Student: The site centers on a glutamate in a target loop between a helix and a strand. The target is a flavin reductase like domain-containing protein, possibly just one domain of it, and the binder is a nanobody, numbered sequentially.

Target: MAFISTVSGEGIRNIAPYSCLMPILRPFDLICVASAKMRDTYVNIMETEEFVINLPGADMVEKVIPTASHVPPEIDEFELAGLEEKPSAKVTVPGIRGCYAWMECELHRIYEDTYMEVPYLLIVGKVVHLEVDDRIYNRNDGSWDTEAARPLMMVESDRGMHFCTVTDLKYFEPYGAMFPDGKDPLSWMYKEESP

Starting nanobody: QVQLQESGGGLEQAGDSLRLSCAASGLTVSEYAMGWFRQAPGKEREFVAYIRPVTGSTYYTNSVKGRFTISRDNAKNTVYLQMNSLKPEDTAVYYCARAIYRAGLSSEENYDYWGQGTQVTVSS

Modelled complex:
């Protein structure tokens, strides 16, 4: 799950939690967020075409409810949640300090449709900058220490929604092992440069 | 080679209309926020209007709201400024510019490429 930070056209900072997000095809630099209509996040993206996807560690679980609260749009969610901003490199919208990674996004496209008369949005962002906390990033090989990051995860069970983190990682052969030649045919599109 | 070429300036009477064009090369106008600025003699350059690339949302400085319209034609890779009900105080050199970011678009510091400018003169 992620926290999405935005800023209104009037400069008011906003934060909202999102669990329905996914990258669109590896190695694309596109990410999709599913959203209900009439959210401040959507309004702010329509006004600025910028947003930051903040990846929180499990230590930030107590911030989910404050940032999910339905408050008037003039309320600064950073102040309400007691969160500090992190200056962004390629967008004007700030990130959330204390996360383990940040995806700075420009709006690529919004798809709006209805299902059973309920409107919904697919917000597609182009990731123009990726930043990773030095504590989890290995500069020698570009790997991420995912267990040290402790990604905040949300899962559904027969007893409702639960928050958790990643444990018991299983090593997987290098990505190329999934291809007949040991090479990803789309590897030419993939940039492995660090921020 | 990013290049912005304004055209369409000239001498007009108060109340007339004029359309400025900004042809772009080396960039695709549909990928950037684009703006118009103007500089009257002896004054600082000021914001006039901008248009956002995905939503198409527009914004205007108060003195031109309702009279000026920014638009674009993606097929021609061109941005326009339609200026109606011209006033003598609209006399200036008009500049087209490409924004670095998609927010903070009223500030000229957010623009990294500028055209050469086109003169608009409005007599009373």
């Amino acid at each position: 799950m992620a926290f999405i930070s935005t800023v209104s056209g009037e400069g008011i900072r906003n934060i909202a939690p999102y669990s329905c997000l996914m990258p669109i095809l590896r190695p694309f630099d596109l990410i999709c967020v599913a959203s209900a209509k009439m959210r401040d996040t959507y309004v702010n993206i329509m006004e600025t075409e910028e947003f930051v996807i903040n990846l929180p560690g499990a230590d930030m679980v107590e911030k989910v409810i404050p940032t999910a609260s339905h408050v008037p749009p003039e309320i600064d969610e950073f102040e309400l949640a007691g969160l500090e901003e992190k200056p962004s490199a390629k967008v004007t919208v700030p990130g959330i300090r204390g996360c383990y990674a940040w995806m700075e996004c420009e709006l690529h496209r919004i798809y709006e449709d209805t299902y059973m008369e309920v409107p919904y949005l697919l917000i597609v962002g182009k990731v123009v900058h990726l930043e990773v906390d030095d504590r989890i990033y290995n500069r020698n090989d570009g790997s991420w220490d995912t267990e040290a990051a402790r990604p905040l995860m949300m899962v559904e069970s027969d007893r409702g929604m639960h928050f958790c983190t990643v444990t018991d990682l299983k090593y997987f052969e290098p990505y190329g092992a999934m291809f007949p030649d040991g090479k990803d045919p789309l590897s030419w599109m993939y940039k492995e440069e660090s921020p | 080679q990013v290049q912005l070429q304004e055209s369409g300036g000239g001498l007009e009477q108060a109340g007339d209309s004029l359309r400025l064009s900004c042809a772009a090369s080396g960039l695709t106008v549909s990928e950037y926020a684009m703006g118009w600025f103007r500089q009257a003699p002896g004054k600082e350059r000021e914001f006039v209007a901008y248009i956002r690339p995905v939503t198409g949302s527009t914004y205007y400085t108060n003195s031109v709201k309702g009279r000026f319209t920014i638009s674009r034609d993606n097929a021609k890779n061109t941005v326009y400024l339609q200026m109606n009900s011209l006033k003598p105080e609209d006399t200036a050199v008009y500049y087209c510019a490409r924004a670095i970011y998609r927010a903070g678009l009223s500030s000229e510091e957010n623009y990294d490429y500028w055209g050469q400018g086109t003169q608009v003169t409005v007599s009373s």

What surrounds that glutamate?

Tutor: It is Glu49, and the binder's CDR2 and CDR3 both reach it. The target's Met46, Glu47 and Thr48 lie on the helix, with Glu50 and Glu106 on nearby strands. All structures and effects on binding here are computed, not measured.

Student: In CDR2, the binder's Val54 rests against Glu49, Leu107 and His108, and its backbone hydrogen-bonds to Glu49. What about Val54 to Phe?

Tutor: The calculation strongly disfavors it and finds no reliable binding arrangement. The ring is probably too large for this spot.

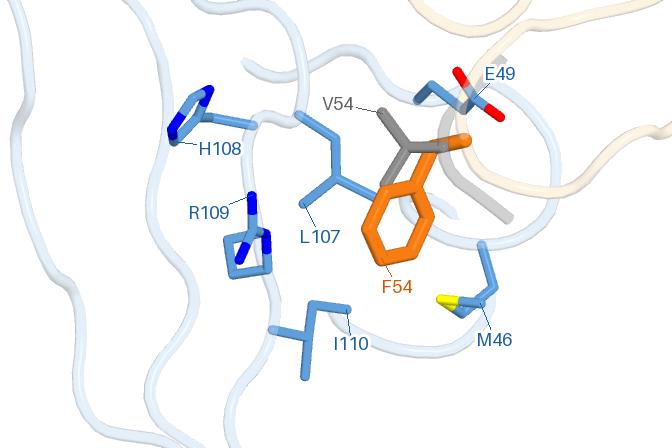
Val54 to Phe near the target's Glu49, Leu107 and His108, with the old side chain gray, the new one orange and target residues blue. Only one of the repeated predictions is pictured each time, with dashes for its possible hydrogen bonds; only those that persist from model to model count as bonds in the text.

Student: The binder's Arg52 lies along Glu47, Thr48 and Glu49, hydrogen-bonding to the Glu47 backbone. And Arg52 to Met?

Tutor: Predicted affinity is about unchanged. Met keeps contact with Thr48 and Glu49 but loses the hydrogen bond. The binder's Ser57 gains one to the Met46 backbone, while CDR3 sheds some contacts. The charge at 52 seems dispensable, but the starting sequence remains the working design.

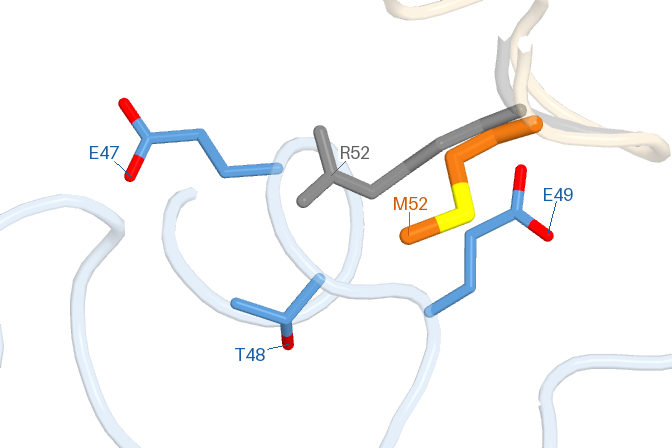
Arg52 to Met beside the target's Glu47, Thr48 and Glu49.

Student: Ser57, also in CDR2, only grazes the target's Met46. What does Ser57 to Phe do?

Tutor: It is expected to enhance affinity and joins the working design. The ring settles against Glu47, plausibly covering surface that serine cannot reach. Arg52 adds a hydrogen bond to the Thr48 backbone, although CDR3's Tyr101 slips away from the target's Val91 and Thr92.

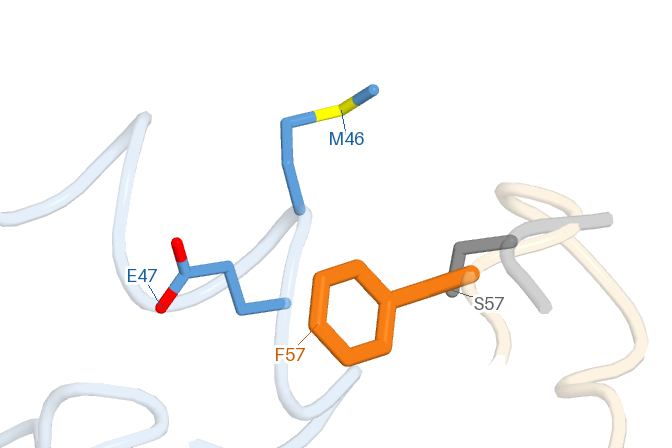
Ser57 to Phe near the target's Met46 and Glu47.

Student: How about Val54 to Asn with Tyr101 to Phe? The valine sits by Leu107 and His108, and the tyrosine touches the target's Lys90.

Tutor: This mutant is heavily disfavored by the calculation, with no dependable placement. Asn may be too polar for valine's niche, but the lost tyrosine hydroxyl could also matter.

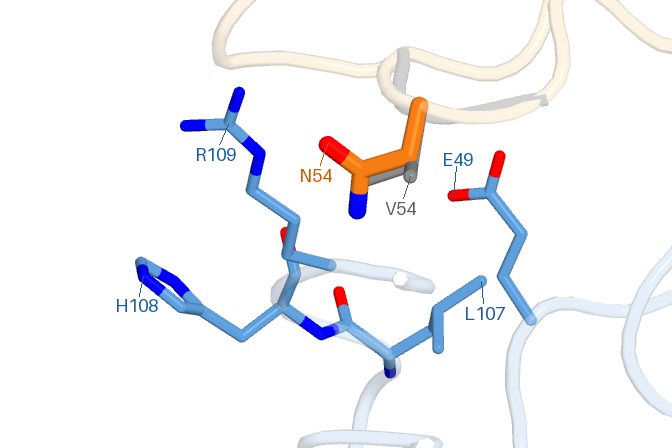
Val54 to Asn near the target's Glu49, Leu107 and His108, overlaid on the working design's pose.

Student: Take Arg52 to Leu with Gly104 to His. The arginine bonds to the Glu47 and Thr48 backbones, and the CDR3 glycine scarcely reaches Thr92.

Tutor: The calculation favors the pair, and both are kept. Leu lies against Glu47, Thr48 and Glu49, His brushes the target's Val7 and Thr92, and Tyr101 regains Val91 and Thr92. Packing may make up for the lost hydrogen bonds, though neither change can be credited alone.

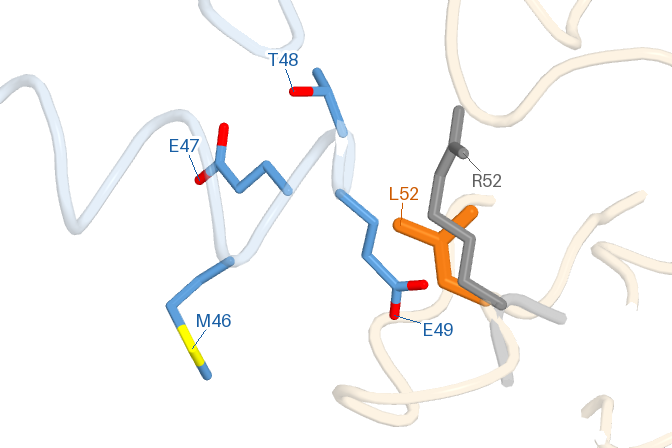
Arg52 to Leu along the target's Glu47, Thr48 and Glu49.

Student: With Leu52 on that stretch and the binder's Ala103 against Thr48, what of Leu52 to Lys plus Ala103 to Leu?

Tutor: They are expected to reduce affinity sharply, and no credible complex emerges. Since position 52 accepts the long, positive arginine, crowding at 103 is the likelier cause.

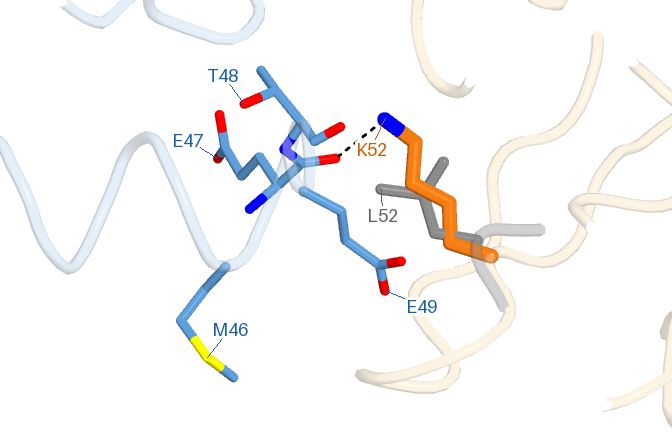
Leu52 to Lys beside the target's Glu47, Thr48 and Glu49.

Student: Leu52 and Phe57 both touch Glu47. Suppose we make Leu52 to Ile and Phe57 to Ile?

Tutor: That is strongly disfavored by the calculation, leaving the pose uncertain. Isoleucine branches close to the backbone and may fit poorly at either position.

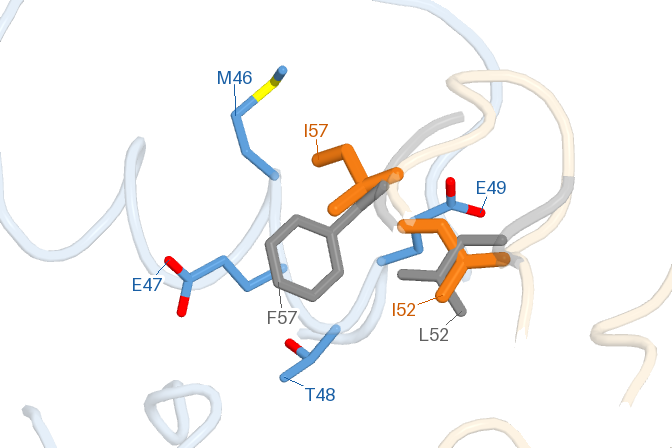
Leu52 to Ile and Phe57 to Ile near the target's Glu47, overlaid on the working design's pose.

Student: The binder's Thr55 hydrogen-bonds to Glu49 and the Met46 backbone. What if Thr55 to Ile accompanies Leu52 to Phe, on the Glu47 to Glu49 stretch?

Tutor: Expected affinity is greatly reduced, with no trustworthy pose. Ile lacks the hydroxyl that suits those polar partners, a plausible cost, though the ring at 52 may contribute.

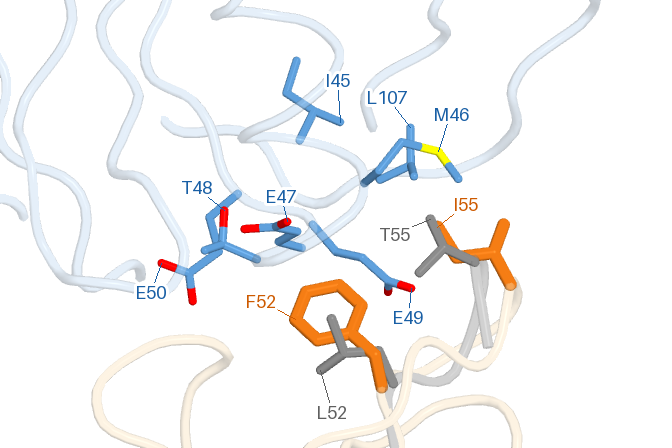
Thr55 to Ile and Leu52 to Phe around the target's Met46 and Glu49, overlaid on the working design's pose.

Student: Gly56 in CDR2 hardly meets Glu49. How does Gly56 to Thr fare?

Tutor: The calculation disfavors it severely and cannot place the binder with confidence. Contacts don't explain this; perhaps the loop needs a backbone shape that glycine adopts easily.

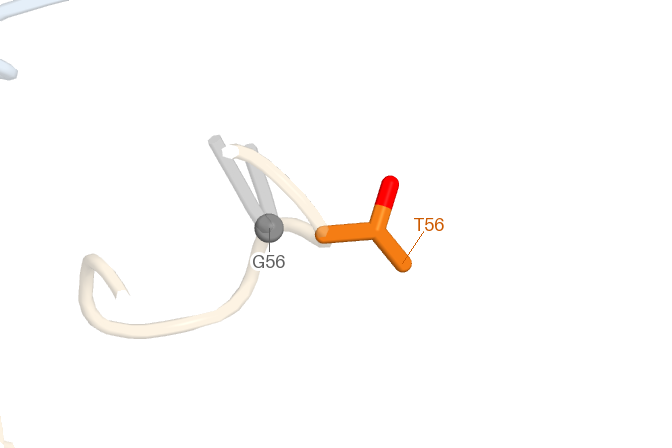
Gly56 to Thr overlaid on the working design's pose, with no target residue close enough to draw.

Student: The binder's Pro53 leans on Glu49, and Ala103 on Thr48. What about Pro53 to Leu with Ala103 to Val?

Tutor: A large reduction in affinity is expected, and no convincing arrangement appears. Losing proline may loosen CDR2, or valine may crowd CDR3's approach.

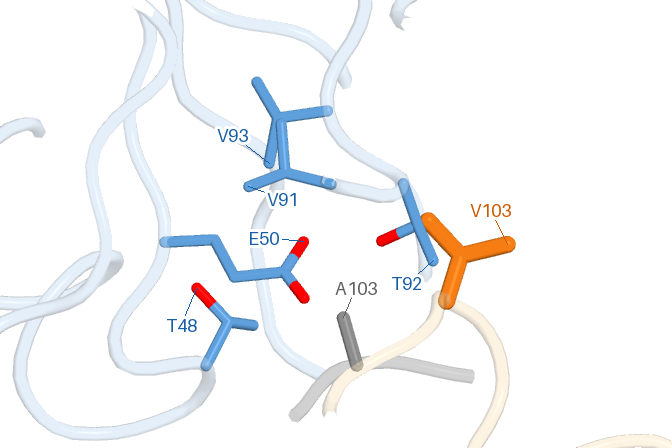
Ala103 to Val near the target's Thr48, Glu50 and Thr92, overlaid on the working design's pose.

Student: Consider Glu31 to Asp, Leu52 to Arg and Tyr101 to Arg. Glu31, in CDR1, has no lasting target contact; Leu52 touches Glu47 through Glu49, and Tyr101 touches Lys90 through Thr92.

Tutor: This mutant is favored by the calculation and becomes the working design. Arg101 forms a salt bridge with Glu106 and rests on the target's Val128. Arg52 recovers its bonds to the Glu47 and Thr48 backbones, and Ala103 trades Thr48 for Val91 and a backbone bond to Glu50. Asp31 still makes no steady contact. Added positive charge plausibly suits this acidic surface, but the changes aren't separated.

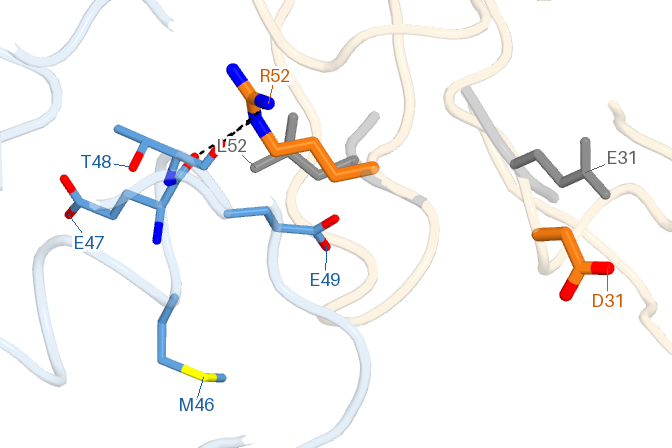
Leu52 to Arg and Glu31 to Asp, with the target's Met46 through Glu49.

Student: Ala103 now meets Glu50 and Val91, while Val54 still sits by Leu107 and His108. And Val54 to Gln with Ala103 to Ile?

Tutor: The calculation weighs heavily against them, yielding no reliable complex. Both enlarge small residues at close contacts, so either could obstruct docking.

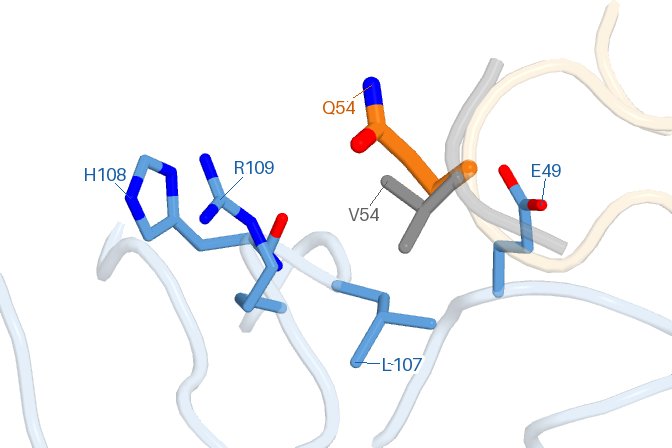
Val54 to Gln near the target's Glu49, Leu107 and His108.

Student: Arg101 pairs with Glu106. The binder's Arg102 forms salt bridges with Glu49 and Glu106 and bonds to the Leu107 backbone. What happens with Arg101 to Gln and Arg102 to Val?

Tutor: They are expected to reduce affinity drastically, and the pose becomes uncertain. Neither replacement can form a salt bridge, which probably explains it, though their shares are unknown.

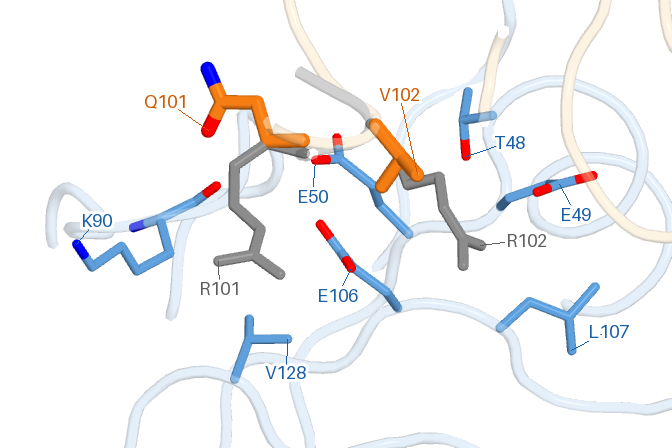
Arg102 to Val and Arg101 to Gln near the target's Glu49, Glu50 and Glu106, overlaid on the working design's pose.

Student: Phe57 still covers Glu47. What about Phe57 to Ile alone?

Tutor: It is disfavored by the calculation, though less severely than the earlier isoleucine pair. Ile still touches Glu47, so the contacts offer little explanation; a flat ring may simply cover it better.

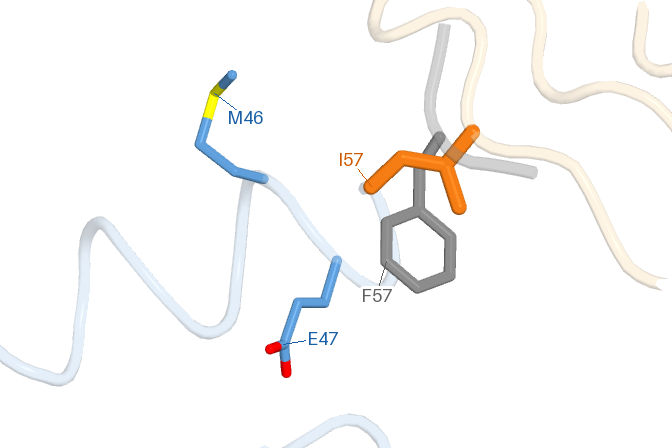
Phe57 to Ile near the target's Met46 and Glu47.

Student: And Pro53 to His, where proline rests on Glu49?

Tutor: That is expected to reduce affinity greatly. His only skims Glu49. Phe57 gains Met46 and Ala103 gains Thr92, but Arg101 loses its salt bridge, and CDR3 loses backbone bonds to Glu106 and Glu50. Proline may hold CDR2 in a shape that lets both loops seat together.

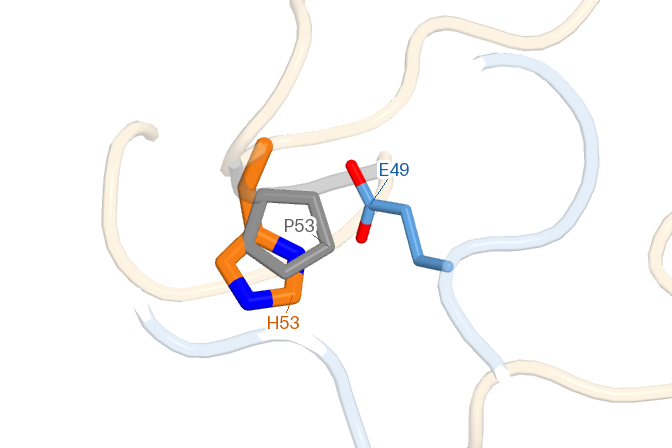
Pro53 to His beside the target's Glu49.

Student: Which design comes out best overall?

Tutor: The one carrying Glu31 to Asp, Ser57 to Phe, Tyr101 to Arg and Gly104 to His, with Arg52 restored. Its interface is confidently modelled, with His104 now resting on Thr92, and its predicted affinity is far above the start.

Final nanobody: QVQLQESGGGLEQAGDSLRLSCAASGLTVSDYAMGWFRQAPGKEREFVAYIRPVTGFTYYTNSVKGRFTISRDNAKNTVYLQMNSLKPEDTAVYYCARAIRRAHLSSEENYDYWGQGTQVTVSS

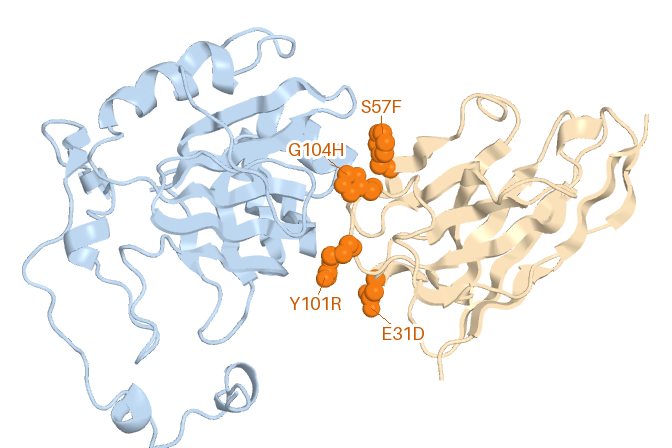
The whole final complex, with the target pale blue, the binder pale orange and side chains that differ from the start as orange spheres.

Student: So what does this target want from a binder?

Tutor: The predictions favor positive side chains at binder positions 101 and 102, facing the target's Glu106 and Glu49. In CDR2 they favor rigid Pro53, compact Val54, hydrogen-bonding Thr55 and Gly56 around Glu49, with an aromatic ring at 57 over Glu47. Position 52 is more forgiving, accommodating Arg, Met or Leu. Avoid replacing Pro53 or Gly56, or putting a ring at 54. On the less direct evidence of paired changes, also avoid polar residues at 54, anything larger than alanine at 103, and losing the Thr55 hydroxyl or the CDR3 charges.